Mutating an antibody Fv against a DUF503 domain-containing protein

Target, a DUF503 domain-containing protein from Gammaproteobacteria: MEPPHVGVMTLHFQVYGCETVRDKKRVFAPMRRIWGKEPDLAVAEIADQDDPGLATWSVVTTGPDPQLLQHRLQEVEKAILARIDAPILDTKVEID

Starting Fv, numbered sequentially along each chain: VH: EVQLVESGGGLVQPGGSLRLSCAASGFTISTSWIHWVRQAPGKGLEWIGEIRADLDVANVHEKFKDRFTISVDKAKNSAYLQMNSLRAEDTAVYYCTRQRRTPLFLLILDVWGQGTLVTVSS VL: DIQLTQSPSSLSASVGDRVTITCRASESLSDDGVNDLQWYQQKPGKAPKLLIYAADELESGVPSRFSGSGSGTDFTLTISSLQPEDFATYYCQQRYATPTFGQGTKLEIK

Predicted structure:
Amino acid sequence: MEPPHVGVMTLHFQVYGCETVRDKKRVFAPMRRIWGKEPDLAVAEIADQDDPGLATWSVVTTGPDPQLLQHRLQEVEKAILARIDAPILDTKVEID
Amino acid sequence: EVQLVESGGGLVQPGGSLRLSCAASGFTISTSWIHWVRQAPGKGLEWIGEIRADLDVANVHEKFKDRFTISVDKAKNSAYLQMNSLRAEDTAVYYCTRQRRTPLFLLILDVWGQGTLVTVSS
Amino acid sequence: DIQLTQSPSSLSASVGDRVTITCRASESLSDDGVNDLQWYQQKPGKAPKLLIYAADELESGVPSRFSGSGSGTDFTLTISSLQPEDFATYYCQQRYATPTFGQGTKLEIK
């Protein structure tokens, strides 16, 4: 049995209009509520937790075909961009 | 003054396609999220999807994403719903509606069009 | 998806009556004291109209006889003294996750 592939997408956001970290948590609540509940995804805030002006999130998936993982993560990024009211400064995708 | 007007509804055969338009006036569509919501005859409201017009990025409910596409034309101040492979159960009034931008980050749909009827029948 | 269940599905009432409609969510809609629940009114042949947002905030221009309350999973829309123009169908709506609407409550003249 071959080992599975792992896809990791890291999203770095600029956050506007938030005075407090609590305000920022409201902006990003959908990350866990929507994508964190997908059976093939793991979602976490991994940096900038104490900065109301920035956010860094990781989305992780696994499967047998790296091209399907890349496609899955691209679709997730588009959905995040459509729902989260914060611009993405940078997206990194690493497979394996 | 602020208005959304849907158009493009009508009678279509099963398996057919139809493109609905949502024309905005009294505000610039690129400052907004536009949502599509439908209502089958005698039934409740069903969310189809949204588009963030400034980035031209759409999110369509999983139920519809293989058949329905949402787009925007900023120059025409309009959003569109492209529906393919239509089925009888897609018969409904289709509304476009505007999301109010709010610090509470809620979905508040404050402007609605009048709706356009799509009938899918042989 | 989060299911919203309204009760009753329909009711008949007279002008002047106090009317209460409930909306129950399949999971909590509360985050930091903000409840993600909106109420809409829809008359036959017309688009929905926003009444209440954030469970209890009255939309500008909506008569003060309308009020909302509740938190978490249980929410209530109240009309304190029913007027002839209030006969309509009422929907609750959330976007705590993917947006969903309740099935509606039809309010009719007795």

All structures and outcomes here were computed, and none was measured in an experiment.

The first mutant combined heavy-chain N59K and light-chain D31E. Heavy-chain Asn59 had rested against target Ala79, and light-chain Asp31 had formed a salt bridge with target Arg33. The prediction was that, if both mutations were made, binding would probably be compromised. The complex could not be modelled reliably, and neither mutation could be blamed individually. The starting Fv remained the baseline.

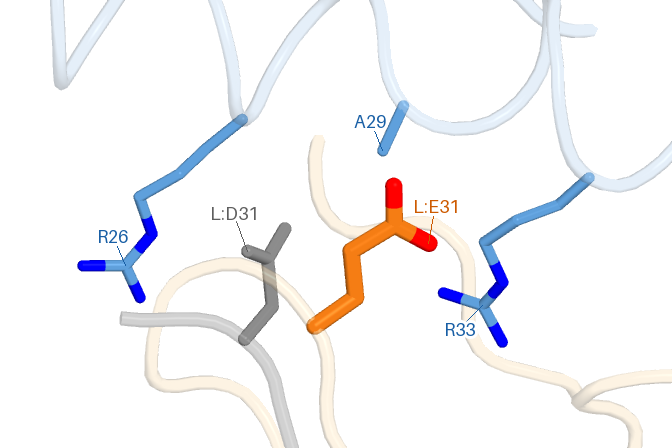
Light-chain D31E, with the old side chain gray, the new one orange, and target Arg26, Ala29 and Arg33 blue. Throughout, dashed lines are the polar contacts of just the one model drawn; the text counts only contacts that most of the models share.

Light-chain Y96D replaced a CDR-L3 tyrosine that lay against target Arg33 and hydrogen-bonded to it through its own backbone. Binding-wise, the mutant was predicted to be about unchanged, and it was not kept. The aspartate formed salt bridges with target Arg33 and Lys37, while heavy-chain Asn59 left target Ala79. The new charge pairs may only have offset the lost packing.

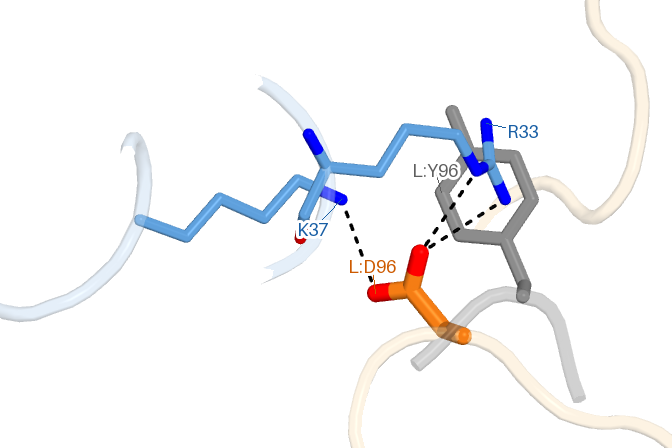
Light-chain Y96D near target Arg33 and Lys37, with the old binder laid onto the new pose.

Light-chain T98I changed a threonine that only grazed target Ile34 and Arg83. Introducing it raised the predicted affinity, and this mutant became the baseline. The isoleucine packed against target Ile34, and heavy-chain Arg52 gained a hydrogen bond to the backbone of target Leu81. A larger, nonpolar side chain probably suited its hydrophobic neighbour better.

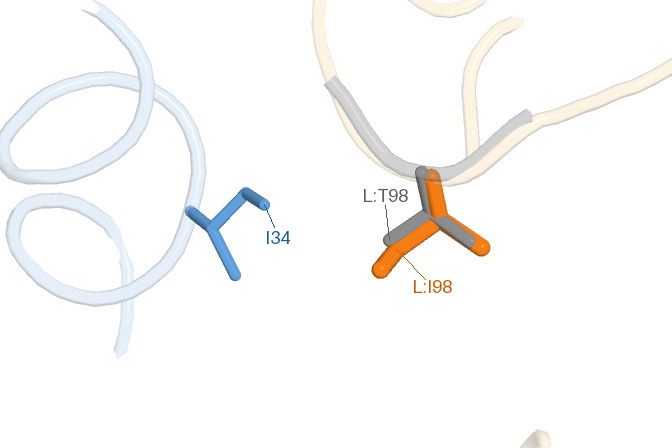
Light-chain T98I beside target Ile34.

Light-chain D31H removed the CDR-L1 aspartate that paired with target Arg33 and, through its backbone, hydrogen-bonded to target Arg26. When it came to this mutation, computed binding got far worse, and the baseline stood. No dependable pose emerged, but a bulkier, mostly neutral histidine presumably could not replace the salt bridge.

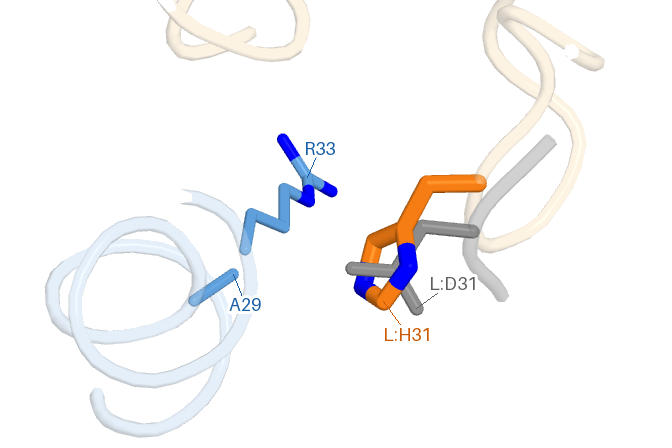
Light-chain D31H with target Ala29 and Arg33.

Heavy-chain V57N altered a CDR-H2 valine nestled against target Lys78, Leu81 and Ala82. The mutant was expected to bind less tightly than the baseline and was dropped. Asparagine kept those neighbours and added a hydrogen bond to the backbone of target Lys78, but heavy-chain Arg52 lost its bond to target Leu81. A polar amide was probably costly to bury on this largely nonpolar patch.

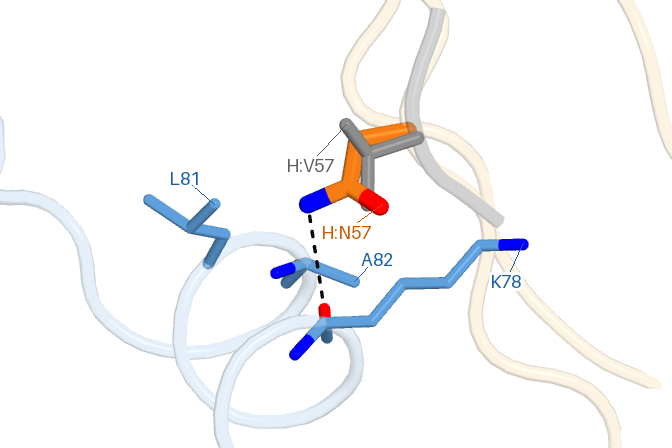
Heavy-chain V57N with target Lys78, Leu81 and Ala82.

Evaluated light-chain R95N, at an arginine whose backbone hydrogen-bonded to target Arg83 while the two positive side chains lay close together. This binder was predicted to bind far more strongly than the baseline and replaced it. Asparagine preserved the backbone bond. Heavy-chain Glu50, Arg52 and Leu55 gained contacts with target Ala82, Ala86 and Ile88, respectively, although light-chain Ile98 left target Ile34. Relief of charge repulsion likely let the heavy chain settle closer.

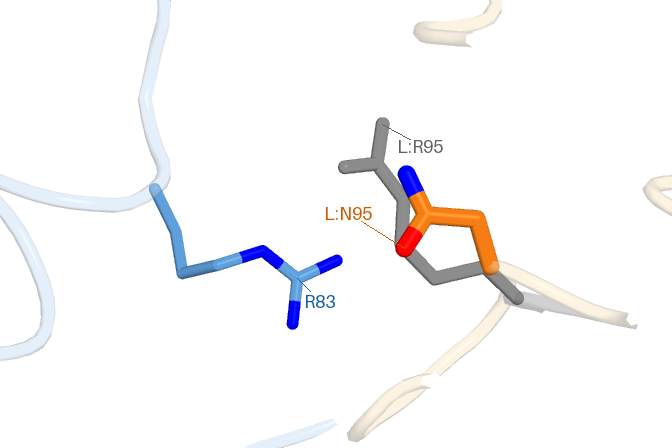
Light-chain R95N beside target Arg83.

Light-chain D31N exchanged the acid paired with target Arg33 for an amide. If this mutation were made, the modelling indicated, binding would probably suffer, so it was not adopted. The asparagine rested on target Ala29 instead, and light-chain Asp32 lost a salt bridge to target Arg26. Since size hardly changed, the missing negative charge was the likely cause.

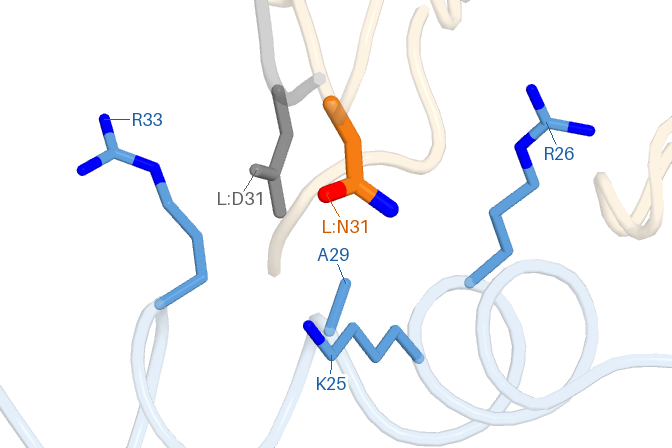
Light-chain D31N among target Lys25, Arg26, Ala29 and Arg33.

Heavy-chain W33H and A58I were made together. The CDR-H1 tryptophan had hydrogen-bonded to the backbone of target Ala82 and leaned on target Asp85, whereas the alanine scarcely reached Ala82. Binding-wise, the mutant was predicted to be severely impaired, and it was discarded. With no trustworthy pose, the contacts could neither explain the loss nor assign it to one mutation.

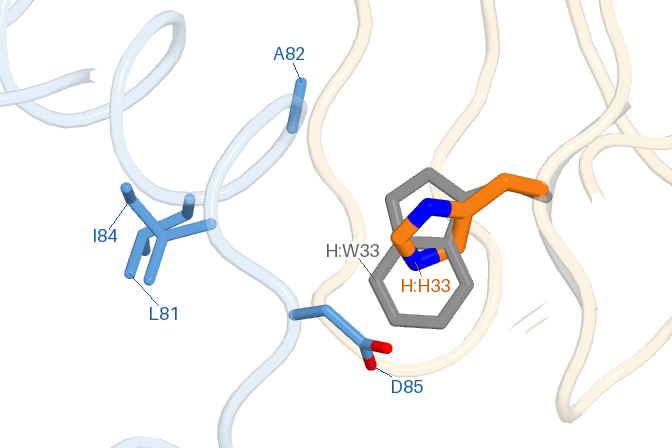
Heavy-chain W33H laid onto the earlier design's pose, with target Leu81, Ala82, Ile84 and Asp85.

Heavy-chain L107V shortened a CDR-H3 leucine lying against target Asp85. Introducing it sharply lowered the computed affinity, so leucine stayed. Valine made no lasting contact. Heavy-chain Arg52, Leu55 and Arg101 lost interactions with target Ala86, Ile88 and Tyr16, respectively, although light-chain Val34 picked up target Arg26. The reach of leucine may have supported the surrounding heavy-chain contacts.

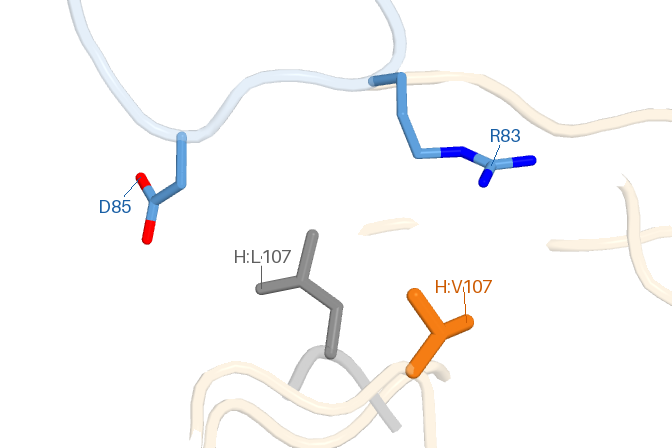
Heavy-chain L107V near target Arg83 and Asp85.

Heavy-chain R101Y was paired with light-chain V34G. The arginine had formed a salt bridge with target Asp85, lain against target Tyr16 and hydrogen-bonded to both backbones; the valine only brushed target Arg26. For this pair, predicted binding got much worse, and neither was kept. The mutant could not be placed with confidence. Losing the arginine's network was a plausible cause, though glycine might also have loosened CDR-L1.

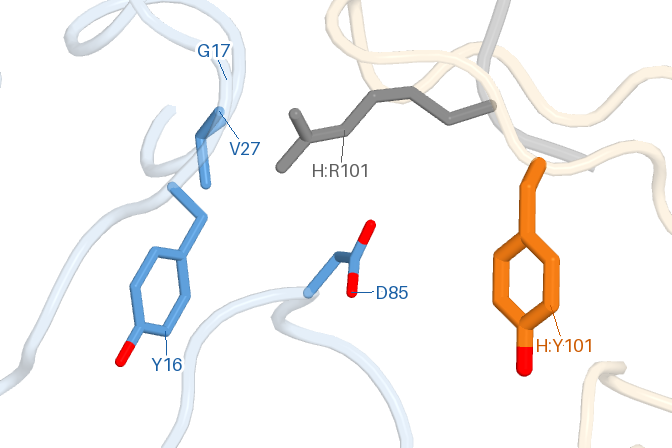
Heavy-chain R101Y with target Tyr16, Gly17, Val27 and Asp85.

Heavy-chain W33Y and R101I replaced the tryptophan touching target Ala82 and Asp85 and the arginine linking target Tyr16 and Asp85. The mutant was expected to bind far less tightly than the baseline and was set aside. Tyrosine contacted target Ala82, Arg83 and Asp85 and hydrogen-bonded to the Ile84 backbone, but isoleucine hardly reached Asp85. Heavy-chain Leu55 and Leu107 also lost their packing. This again suggested a need for the arginine, without isolating it.

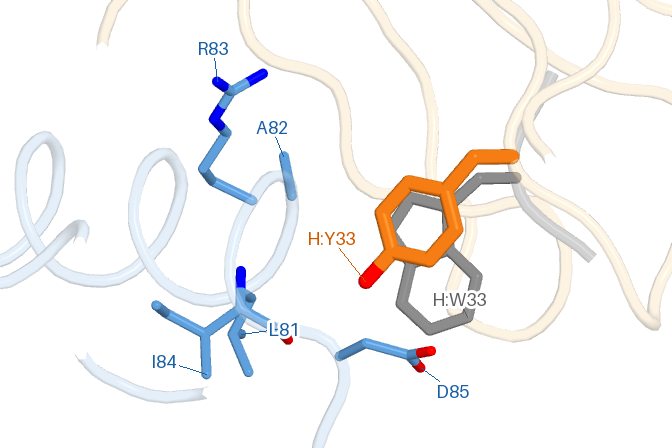
Heavy-chain W33Y alongside target Leu81 through Asp85.

Evaluated light-chain N95V, where the asparagine's backbone had hydrogen-bonded to target Arg83. This binder was modelled as binding about as strongly as the baseline, which was retained. Valine had no persistent contact, and heavy-chain Arg52 traded its bonds to target Leu81 and Ala86 for packing on Ala82 and a salt bridge with Asp85. The tie suggested that the earlier gain here came mainly from removing arginine.

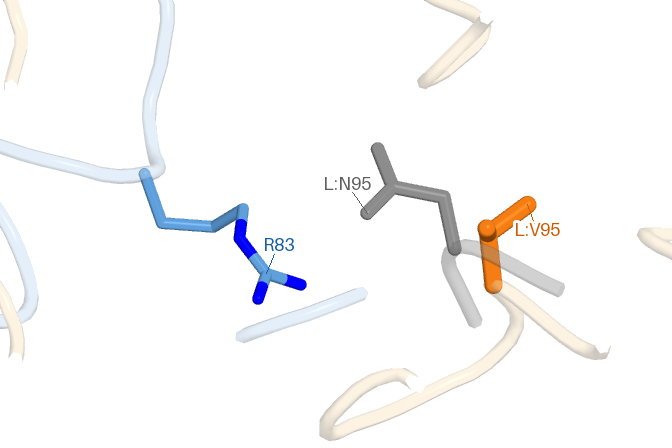
Light-chain N95V beside target Arg83.

Heavy-chain W33T, made alone, removed the ring that bonded to the backbone of target Ala82 and leaned on Asp85. Introducing it raised the predicted affinity, and it joined the baseline. Threonine only skimmed target Ala82. Light-chain Asn95 now hydrogen-bonded to target Arg83 through its side chain instead of its backbone, and light-chain Pro99 packed against the same arginine. A small, non-aromatic residue may have allowed a better fit there.

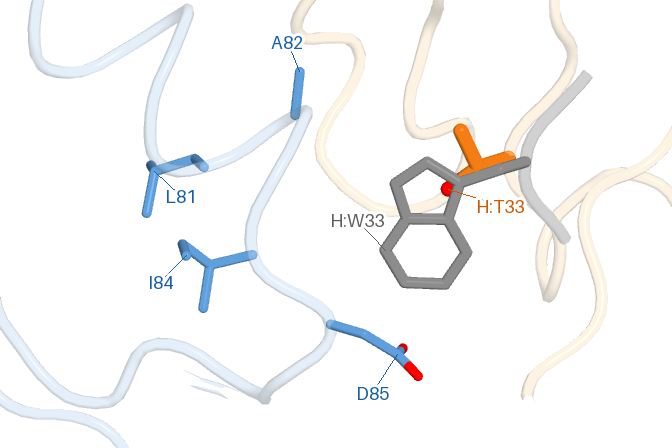
Heavy-chain W33T with target Leu81, Ala82, Ile84 and Asp85.

Heavy-chain R52I replaced the CDR-H2 arginine that hydrogen-bonded to the backbones of target Leu81, Ile84 and Ala86. When it came to this mutation, computed binding got far worse, and arginine was retained. No convincing pose was found. An isoleucine side chain cannot donate hydrogen bonds, so the hold on this helix end and its adjoining loop was probably lost.

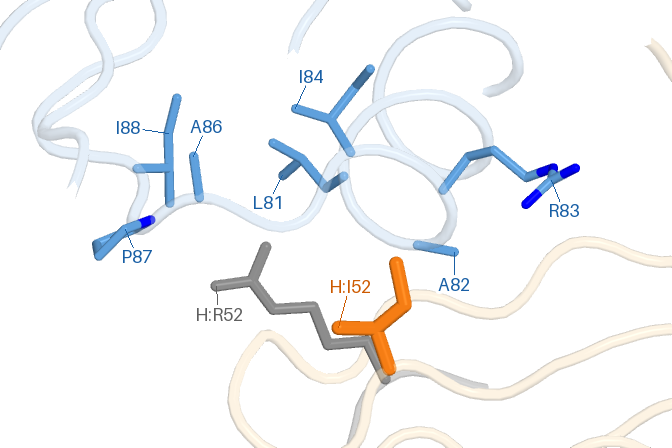
Heavy-chain R52I laid onto the earlier design's pose, with target residues including Leu81, Ile84 and Ala86.

Heavy-chain V57I came with light-chain D32G. The valine had sat against target Lys78, Leu81 and Ala82, and the aspartate had formed salt bridges with target Arg22 and Arg26. The mutant was expected to bind less tightly than the baseline and was not carried forward. Isoleucine kept the same neighbours, though heavy-chain Leu55 left target Leu81, while glycine retained only a backbone bond to target Arg22. The lost salt bridges seemed the likelier cause, but the mutations were not separated.

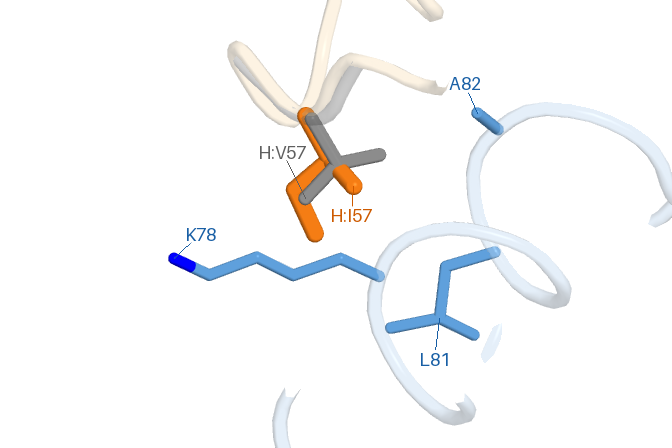
Heavy-chain V57I with target Lys78, Leu81 and Ala82.

Light-chain Y96H changed the tyrosine resting on target Arg33. If it were made, binding would probably be compromised, according to the prediction, so tyrosine stayed. Histidine kept the local contacts and added a hydrogen bond to target Arg33. However, heavy-chain Glu50 lost its salt bridge to target Arg83, heavy-chain Arg52 and Leu55 lost contacts, and heavy-chain Lys65 approached the like-charged target Arg72. Those distant shifts may have outweighed the gains.

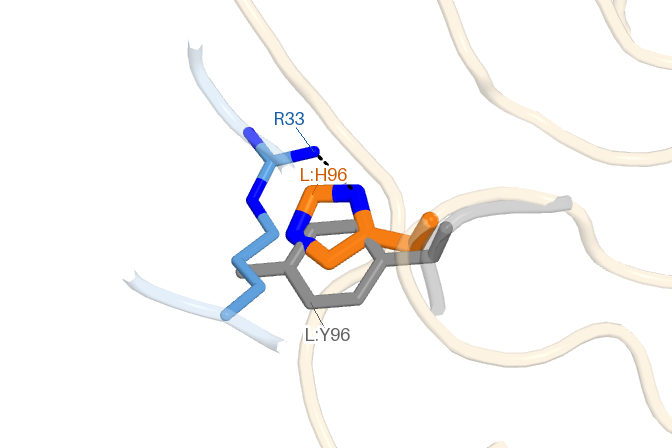
Light-chain Y96H beside target Arg33.

Heavy-chain I108V was combined with light-chain A97I. The heavy-chain isoleucine had no sustained target contact, and the alanine's backbone hydrogen-bonded to target Arg83. Binding-wise, the mutant was predicted to be improved, and both mutations were kept. Light-chain Ile97 preserved that bond and added packing against target Arg33 and Ile34, while heavy-chain Val108 still made no steady contact. Heavy-chain Phe105 and light-chain Asp32 gained contacts with target Arg26, although some others lapsed, including the salt bridge from light-chain Glu27 to target Lys37. The added packing plausibly helped, but an indirect contribution from the valine could not be excluded.

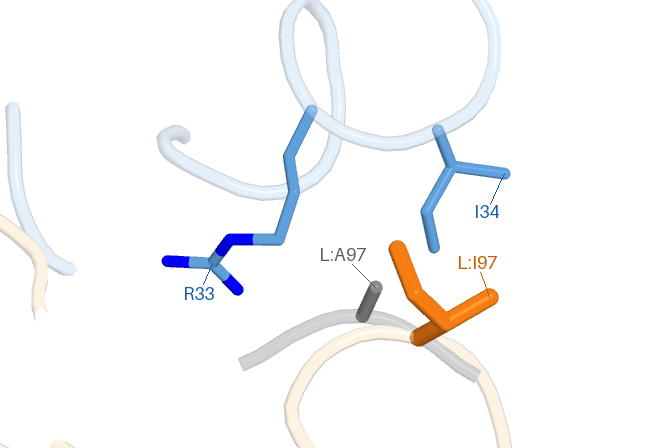
Light-chain A97I with target Arg33 and Ile34.

The best design overall carried heavy-chain W33T and I108V and light-chain R95N, A97I and T98I. It was predicted to bind far better than the starting Fv, with a confidently modelled interface.

Final Fv: VH: EVQLVESGGGLVQPGGSLRLSCAASGFTISTSTIHWVRQAPGKGLEWIGEIRADLDVANVHEKFKDRFTISVDKAKNSAYLQMNSLRAEDTAVYYCTRQRRTPLFLLVLDVWGQGTLVTVSS VL: DIQLTQSPSSLSASVGDRVTITCRASESLSDDGVNDLQWYQQKPGKAPKLLIYAADELESGVPSRFSGSGSGTDFTLTISSLQPEDFATYYCQQNYIIPTFGQGTKLEIK

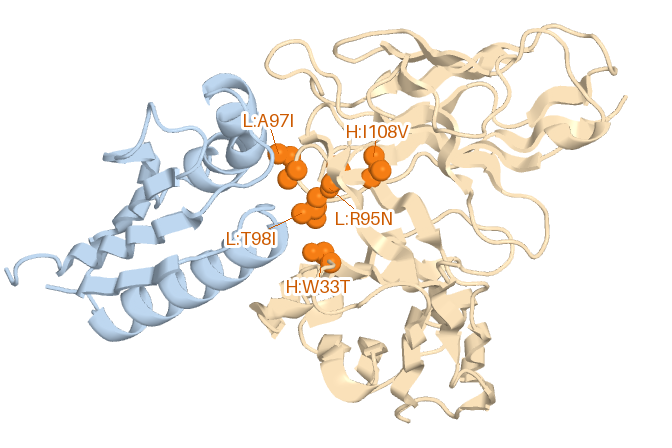
The whole final complex, with the target pale blue, the binder pale orange and side chains that differ from the start as orange spheres.

On the heavy chain, the predictions favored long hydrogen-bond donors facing the target's backbone: Arg52 for target Leu81, Ile84 and Ala86, and probably Arg101 for target Tyr16 and Asp85. Around them they favored nonpolar packing from heavy-chain Val57 and Leu107, with a small threonine at position 33. Heavy-chain Leu55 and Phe105 supplied further packing and Glu50 paired with target Arg83, though these three were never varied.

On the light chain, the predictions favored aspartate at position 31, and probably 32, facing target Arg22, Arg26 and Arg33. They also favored a neutral residue at 95, tyrosine or aspartate over histidine at 96, and isoleucine at 98 and possibly 97, near target Ile34. They disfavored a positive charge beside target Arg83, neutralizing light-chain Asp31, shortening heavy-chain Leu107, and adding a local hydrogen bond at the expense of the wider heavy-chain network.